# Binding a strand edge and helix on Spt5

The surface covered by this binder is the edge of a β-sheet, flanked on either side by helices with exposed hydrophobic side chains. It belongs to the transcription elongation factor Spt5 from Candidatus Parvarchaeota.

The target sequence, possibly one domain of the protein: MESTENNEESHFFIVRVTIGREMQALERLESQLLRVKGIYSIIKPYSLKGYIIIEADSKNSVSDLIYNIKHLRGIINKELSKEEALKTIEKKQQKIDVNVGDVVKVLSGPFKGETATVKGVNKEKQELTVMFLESAVPINVNINISDVSTVKSESDNK

The starting 65-residue minibinder: NDYVDVILIVVAKDENGKIKVPTLPLRSKDEKELKEIIDKILNLKFKKYLFKFIKKVQKFLIFYN

Predicted complex (target, then binder):
């Protein structure tokens, strides 16, 4: 039946995935995708580590898809428009130019929006050790480089 | 070096109505152009045209091994 049954209510949901396991999770999602009605696409920008974007009718459809798939950590409580989902598609960062002493902003997780000073860099694991500026107790936290952005360089804003 | 990379998995129908789930590893040096292509793929109200559209944009398709 050729009709306008294509959804006018498609929505984009952000799903957290274990960093380093994105491709395994995508493989499982691809194999499971048709099990759940109302899932239309999956977007994985390589620049957006630890997250995938799923186009679906509803949050419930996404939840039904992901609940039994390893490495998927849940749905972030923020829905994206298509335009917002496309904005996550950015050029790869070249070699990470984050050094000890740099100030970074956390982009995701429980520390989202926090500003921290880099105390160590592990390029092999793609991890930073950071200390949060607003903490009453100095705590060092390991955060993946993909979960931060630098806040100091004007050359990045050309 | 200066690429935008995206993996896109899409639920589509071929011309016979058979449901397919192609995985499209897309890469381009032109971020804006790639976003426009992905926007068009996401807007394919008639997902049955996806495979015809993919042939038009083959220069952005990269198969990862």
């Amino acid at each position: 039946m050729e009709s306008t049954e294509n959804n006018e209510e498609s929505h984009f949901f952000i799903v957290r995935v274990t960093i380093g396991r994105e491709m395994q999770a995508l493989e499982r999602l691809e194999s499971q995708l048709l099990r759940v009605k109302g899932i239309y696409s999956i977007i994985k920008p390589y620049s957006l580590k630890g997250y995938i974007i799923i186009e679906a009718d509803s949050k419930n459809s996404v939840s039904d898809l992901i609940y039994n798939i390893k490495h998927l950590r849940g749905i972030i409580n923020k829905e994206l428009s298509k335009e917002e989902a496309l904005k996550t598609i950015e050029k790869k960062q070249q070699k990470i130019d984050v050094n000890v002493g740099d100030v970074v902003k956390v982009l995701s997780g429980p520390f989202k929006g926090e500003t921290a000073t880099v105390k160590g860099v592990n390029k092999e694991k793609q991890e930073l050790t950071v200390m949060f500026l607003e903490s009453a107790v100095p705590i060092n936290v390991n955060i993946n480089i993909s979960d931060v952005s630098t806040v100091k360089s004007e050359s990045d804003n050309k | 070096n200066d690429y935008v990379d995206v993996i896109l998995i899409v639920v589509a129908k071929d011309e016979n109505g058979k449901i397919k789930v192609p995985t499209l590893p897309l890469r381009s040096k032109d971020e804006k152009e790639l976003k426009e292509i992905i926007d068009k793929i996401l807007n394919l109200k008639f997902k049955k045209y996806l495979f015809k559209f993919i042939k038009k944009v083959q220069k952005f398709l990269i198969f990862y091994n």

All structures and binding outcomes here were computed, and none is an experimental result.

The binder's first strand made backbone hydrogen bonds with Spt5's Tyr40, Ile42, Lys44 and Tyr46. Its first helix lay against Spt5's Lys82, Leu86, Ile89 and Glu90. Each variant was made by editing the best binder so far, called the parent, and was compared with it.

## The paired strand and the helix beside it

The first variant had glutamate in place of Val6, phenylalanine in place of Asp39 and tyrosine in place of Asn43. Val6 had rested on Spt5's Pro45 and Ile89, while the two helix residues made polar contacts with Spt5's Lys82. The variant was predicted to bind far worse, and no reliable pose emerged. Burying a charge and removing the lysine's partners could both have contributed.

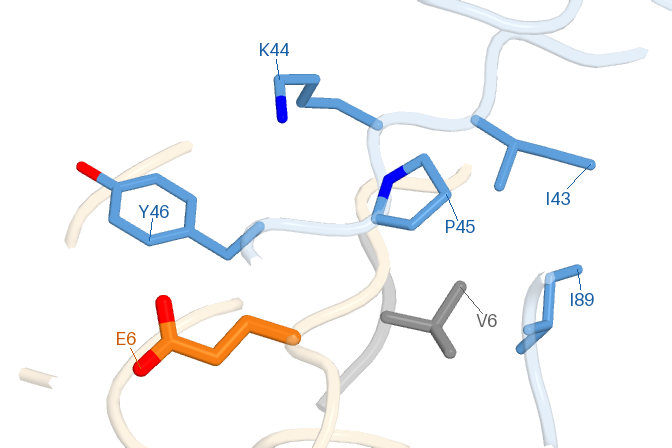
Glutamate in place of Val6 near Spt5's Pro45 and Ile89, with the old side chain gray, the new one orange and target residues blue. Dashes in these pictures mark polar contacts in a single prediction; the text follows the consensus of the predictions, so the two can differ.

Next came proline in place of Leu8, which touched Spt5's Ile43, and valine in place of Ile38, which touched its Leu86 and Ile89. This pair underperformed badly in silico and could not be placed with confidence. Proline may have distorted the paired strand, though the smaller valine could also have loosened the packing.

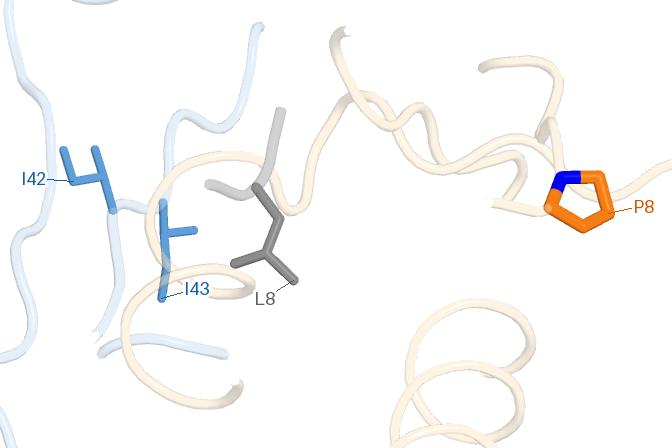
Proline in place of Leu8, overlaid on the parent's pose beside Spt5's Ile42 and Ile43.

Arginine in place of Lys45 changed a helix residue that only grazed Spt5's Asn6. It was predicted to bind better and became the parent. Arg45 formed a salt bridge with Spt5's Glu55, probably because its longer, forked side chain could reach the acid. The binder's Val10 also met Spt5's Ser41, while packing against Spt5's Ile43 and Phe12 was lost.

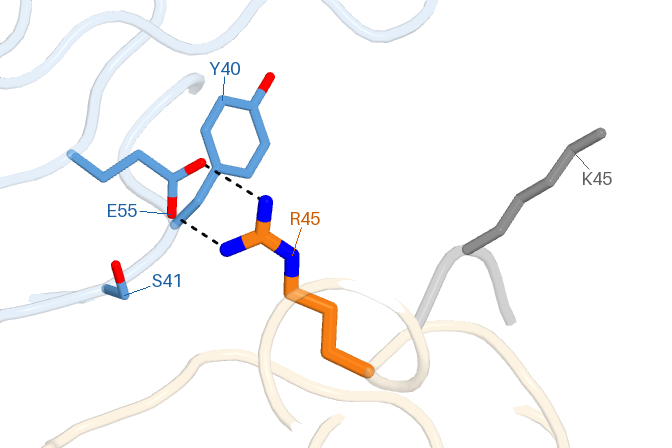
Arginine in place of Lys45 near Spt5's Tyr40, Ser41 and Glu55, with the old binder overlaid on the new pose.

## The rim near Spt5's Tyr46 and Glu90

Isoleucine in place of Lys13, lysine in place of Pro25 and tyrosine in place of Phe63 altered three strand positions with no steady target contact. Together they outperformed the parent in silico and were carried forward. Only Lys25 reached Spt5, lying against its Tyr46. Lysine's long hydrocarbon stem suits an aromatic ring, but no edit was tested alone.

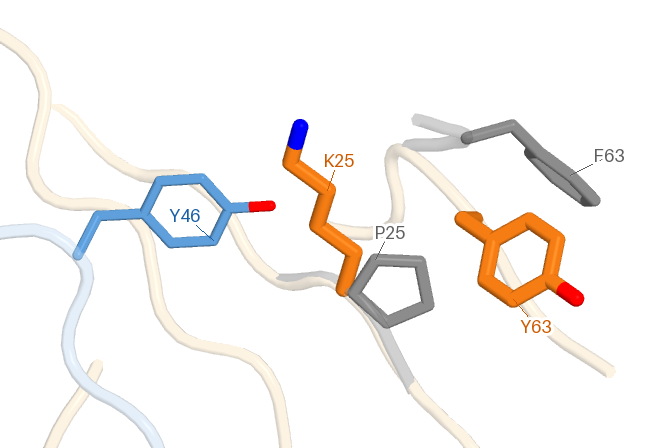
Lysine in place of Pro25 and tyrosine in place of Phe63, shown with Spt5's Tyr46.

Aspartate in place of Glu31 came with glutamate in place of Tyr49. Glu31 had touched Spt5's Glu90 and hydrogen-bonded to its Lys91 backbone, whereas Tyr49 had no lasting contact. Predicted binding improved, and both edits joined the parent. Asp31 kept those contacts and added packing on Spt5's Lys91, while the binder's Lys35 gained a salt bridge to Spt5's Glu90. The pair may have seated the helix more favorably.

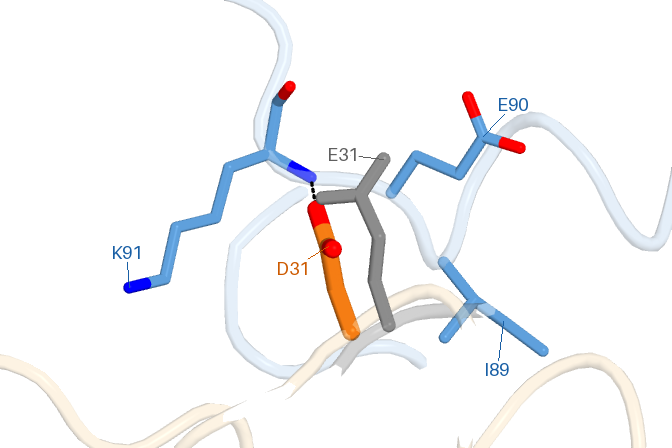
Aspartate in place of Glu31 beside Spt5's Ile89, Glu90 and Lys91.

## The hydrophobic center and its borders

One variant combined glutamine in place of Ile9, glutamine in place of Leu34 and leucine in place of Ile38. On Spt5, the old residues had respectively covered Glu30 and Ile42, brushed Ile89, and rested on Leu86 and Ile89. The design was predicted to bind much worse and had no dependable pose. Polar side chains in hydrophobic positions are a plausible cause.

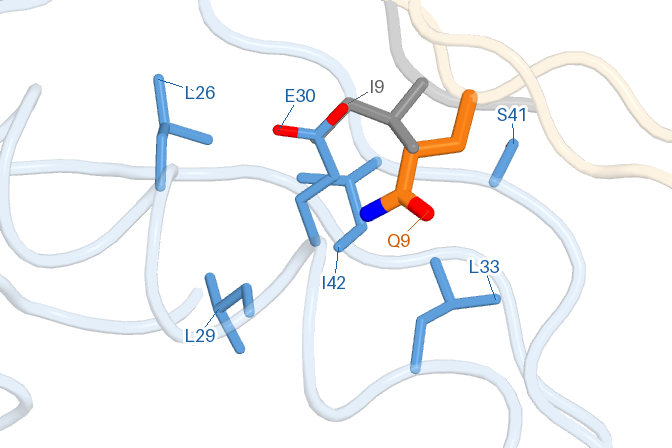
Glutamine in place of Ile9, overlaid on the parent's pose near Spt5's Leu26, Glu30 and Ile42.

Tryptophan in place of Lys29, a loop residue skimming Spt5's Lys91, was paired with glutamate in place of Asn43, which hydrogen-bonded to Spt5's Lys82. Predicted binding was about the same, so the parent stayed. Trp29 made a backbone hydrogen bond to Spt5's Lys91 and Glu43 lost its contact, changes that may have offset each other.

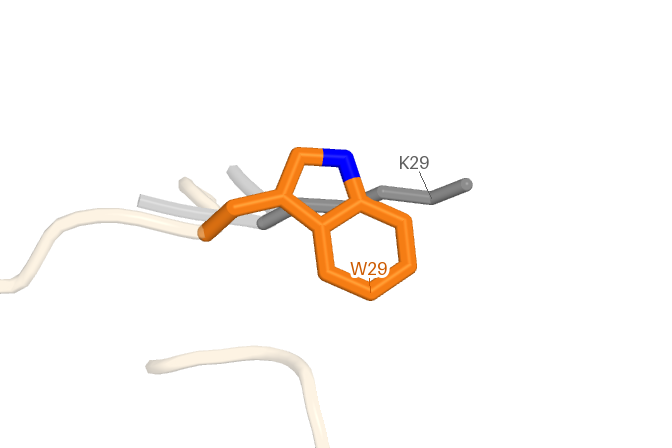
Tryptophan in place of Lys29, with no target residue close enough to draw.

Another variant carried phenylalanine in place of Lys29, asparagine in place of Asp31 and glutamine in place of Leu42. The first two had sat by Spt5's Lys91, and Leu42 against its Lys82. It underperformed by a wide margin in silico. Phe29 made no steady contact, though Asn31 and Gln42 both found new hydrogen bonds. The binder's Val4, Val10 and Lys25 lost their packing on Spt5's Lys91, Ser41 and Tyr46, suggesting a shifted fit that those bonds could not repay.

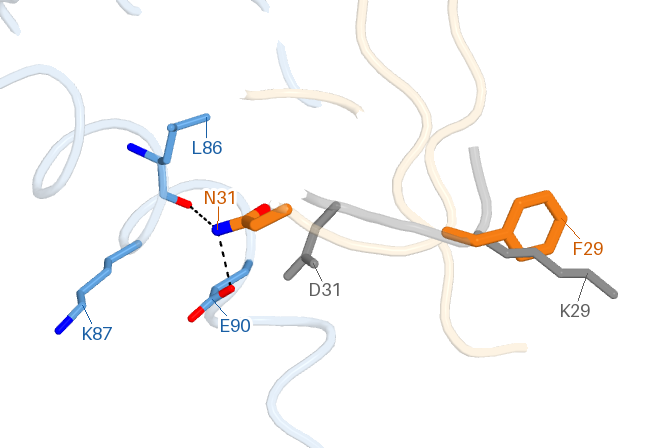
Asparagine in place of Asp31 and phenylalanine in place of Lys29, shown in the new pose with Spt5's Leu86, Lys87 and Glu90.

## Opposite Spt5's Glu55

Serine in place of Arg45 changed the residue that paired with Spt5's Glu55. The variant was predicted to bind worse. Ser45 only brushed Spt5's Tyr40, and new packing by the binder's Leu42 and Phe46 apparently did not make up for the missing salt bridge.

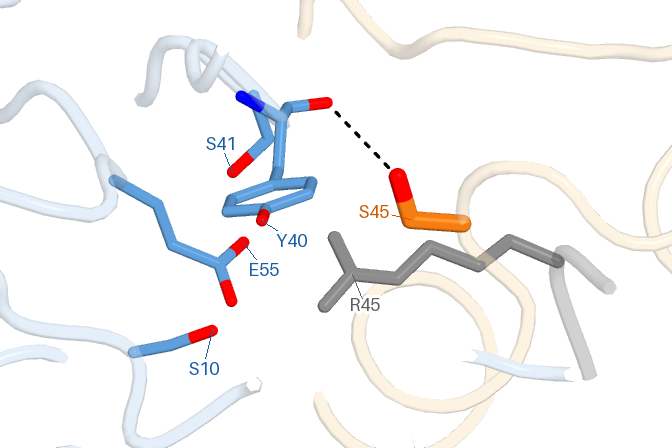
Serine in place of Arg45 near Spt5's Tyr40 and Glu55.

Tryptophan in place of Arg45 put a large aromatic at the same salt-bridging position. In silico, it performed far worse than the parent. Trp45 lay against Spt5's Tyr40 but offered no charge. Alongside lysine and serine, this suggests that the site rewards arginine's combination of reach and positive charge.

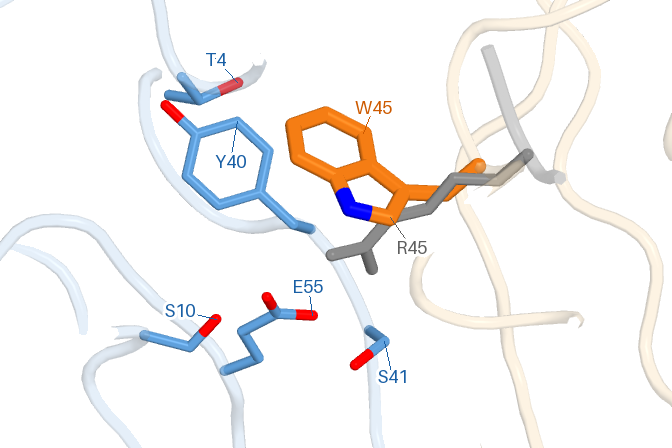
Tryptophan in place of Arg45 near Spt5's Tyr40 and Glu55.

## Spt5's flanking helices

Phenylalanine in place of Ile7 was tried with tyrosine in place of Leu42 and glutamate in place of Asn43. Ile7 had touched Spt5's Met23, Leu26 and Tyr46, and the other two its Lys82. The prediction hardly moved. Tyr42 added contacts with Spt5's Phe12, Ser41 and Ile43, but Phe7 left Spt5's Tyr46 and Glu43 disengaged, perhaps cancelling any gain.

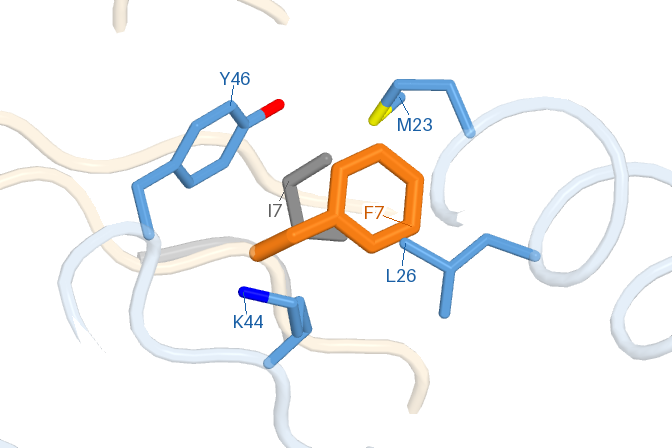
Phenylalanine in place of Ile7 among Spt5's Met23, Leu26, Lys44 and Tyr46.

Leucine in place of Ile19 reshaped a third-strand side chain resting on Spt5's Leu34. It was predicted to bind about equally well. The contact survived, so either hydrophobic shape seems to serve.

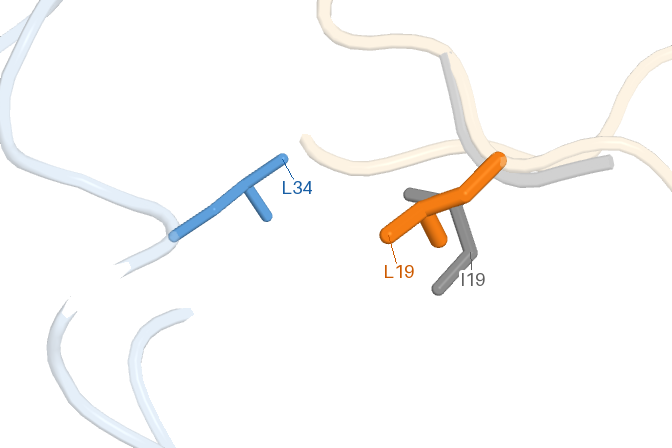
Leucine in place of Ile19 beside Spt5's Leu34.

Tyrosine in place of Asp31 enlarged the residue facing Spt5's Glu90 and Lys91. This variant roughly matched the parent in silico. Tyr31 lay against Spt5's Glu90 and hydrogen-bonded to it, possibly compensating for the loss of its own backbone partner and of the salt bridge from the binder's Lys35.

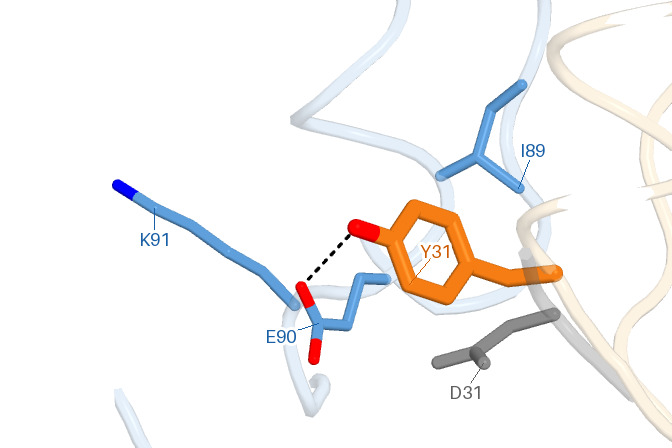
Tyrosine in place of Asp31 near Spt5's Ile89, Glu90 and Lys91.

Leucine in place of Val4 accompanied glutamate in place of both Lys35 and Ile38. Val4 had touched Spt5's Ile89 and Lys91, Lys35 its Leu86 and Glu90, and Ile38 its Leu86 and Ile89. Binding was predicted to be far worse, with no trustworthy pose. The new acids would probably repel Spt5's Glu90 and sit poorly on its hydrophobic patch.

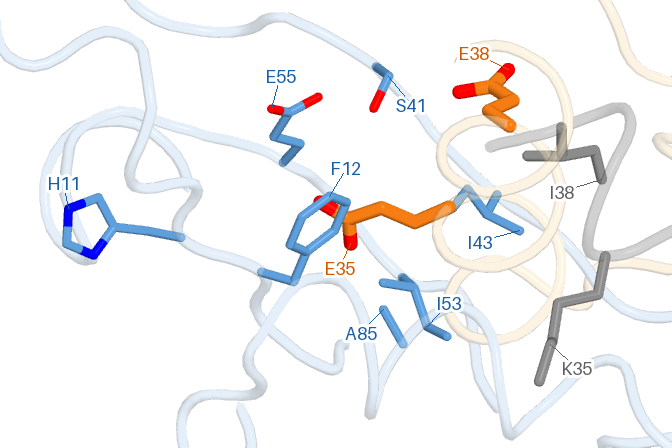
Glutamate in place of Lys35 and Ile38, overlaid on the parent's pose, with Spt5 residues including Phe12, Ile43 and Ala85.

Lysine in place of the binder's Leu34, which grazed Spt5's Ile89, came with glutamine in place of Lys35, the partner of Spt5's Glu90. The pair underperformed in silico. Lys34 still made only slight contact, and Gln35 traded the salt bridge for hydrogen bonds. That trade may have mattered, or the binder may need Leu34 for its own packing.

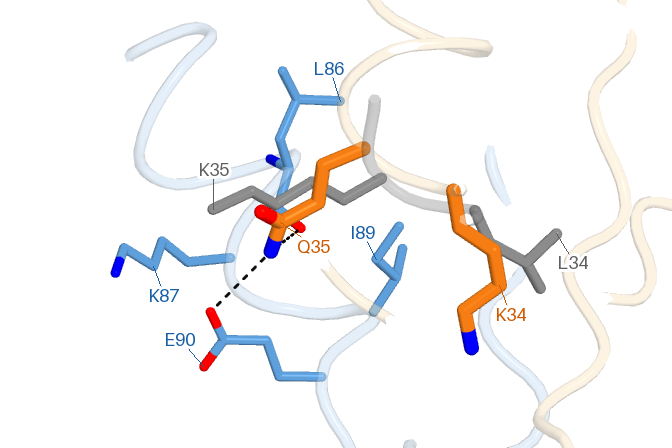
Glutamine in place of Lys35 and lysine in place of Leu34 near Spt5's Leu86, Ile89 and Glu90.

Lysine in place of Leu34 appeared again, with leucine in place of Lys29 and asparagine in place of Asp39. Of the old residues, only Asp39 had firm contacts, salt-bridging Spt5's Lys82 and touching its Leu86. This combination was predicted to bind much worse. Asn39 reduced the bridge to a hydrogen bond, and the binder's Asp5 and Ile7 lost their packing on Spt5's Tyr46. Both the lost charge pair and the new lysine are suspects.

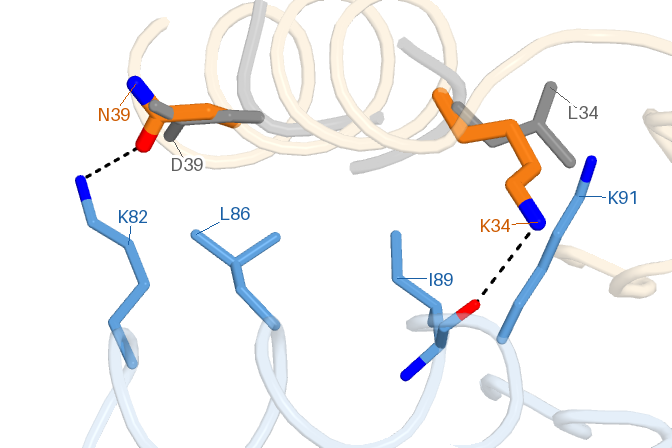
Asparagine in place of Asp39 and lysine in place of Leu34 near Spt5's Lys82, Leu86 and Ile89.

## Side chains along the strand and helix

Phenylalanine in place of Leu8 enlarged a residue that now only skimmed Spt5's Ser41, Ile42 and Ile43. Predicted binding was essentially unchanged. The ring settled on Spt5's Ser41 and Ile43, and the contacts do not explain why this brought no benefit.

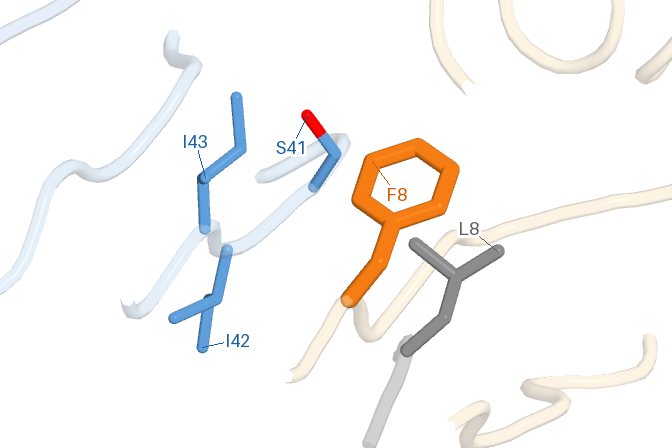
Phenylalanine in place of Leu8 beside Spt5's Ser41, Ile42 and Ile43.

Leucine in place of Lys35 changed a residue that touched Spt5's Leu86 and salt-bridged its Glu90. The variant was level with the parent in silico. Leu35 still lay against both residues, suggesting that hydrophobic packing can stand in for the charge here.

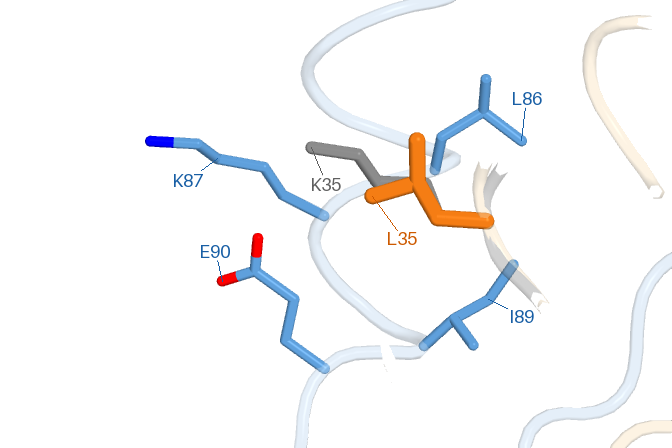
Leucine in place of Lys35 near Spt5's Leu86 and Glu90.

Threonine in place of Ile7, which contacted Spt5's Met23, Leu26 and Tyr46, came with serine in place of Lys32, which had no steady contact. The design was predicted to bind about as well as the parent. Thr7 kept only its packing on Spt5's Leu26 and its backbone bond to Spt5's Lys44, so the backbone may matter more than the side chain.

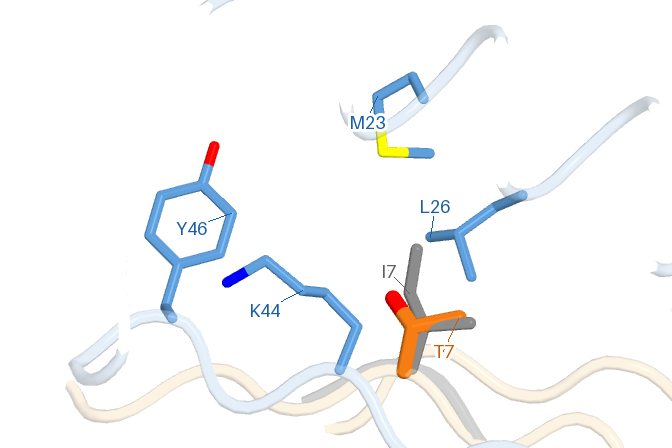
Threonine in place of Ile7 among Spt5's Met23, Leu26, Lys44 and Tyr46.

## The whole interface

The best design carried Ile13, Lys25, Asp31, Arg45, Glu49 and Tyr63. It was predicted to bind far better than the starting binder, with a confidently modelled interface.

Its sequence: NDYVDVILIVVAIDENGKIKVPTLKLRSKDDKELKEIIDKILNLRFKKELFKFIKKVQKFLIYYN

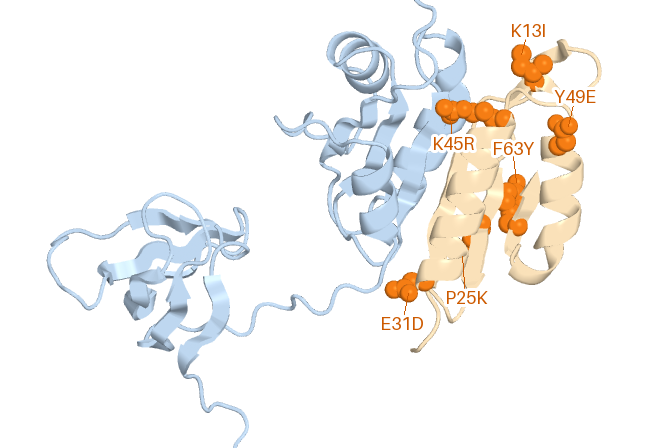
The final complex, with Spt5 pale blue, the binder pale orange and side chains that differ from the start as orange spheres.

The predictions favor a binder strand paired with Spt5's sheet edge, with hydrophobic side chains at binder positions 6, 9 and 11, and a helix that sets Ile38 against Spt5's Leu86 and Ile89. The clearest single preference is arginine at binder position 45, facing Spt5's Glu55. With less certainty, because they changed alongside other edits, the predictions also favor Asp39 opposite Spt5's Lys82, Lys25 on its Tyr46, Asp31 by its Lys91, and hydrophobic residues at binder positions 34 and 42.

Other binder positions allowed some freedom: phenylalanine or threonine at 7, phenylalanine at 8, leucine at 19 or 35, and tyrosine at 31. The predictions argue against giving up Arg45 and, on the evidence of combined edits, against proline in the paired strand or polar and charged side chains at binder positions 6, 9, 34 and 38.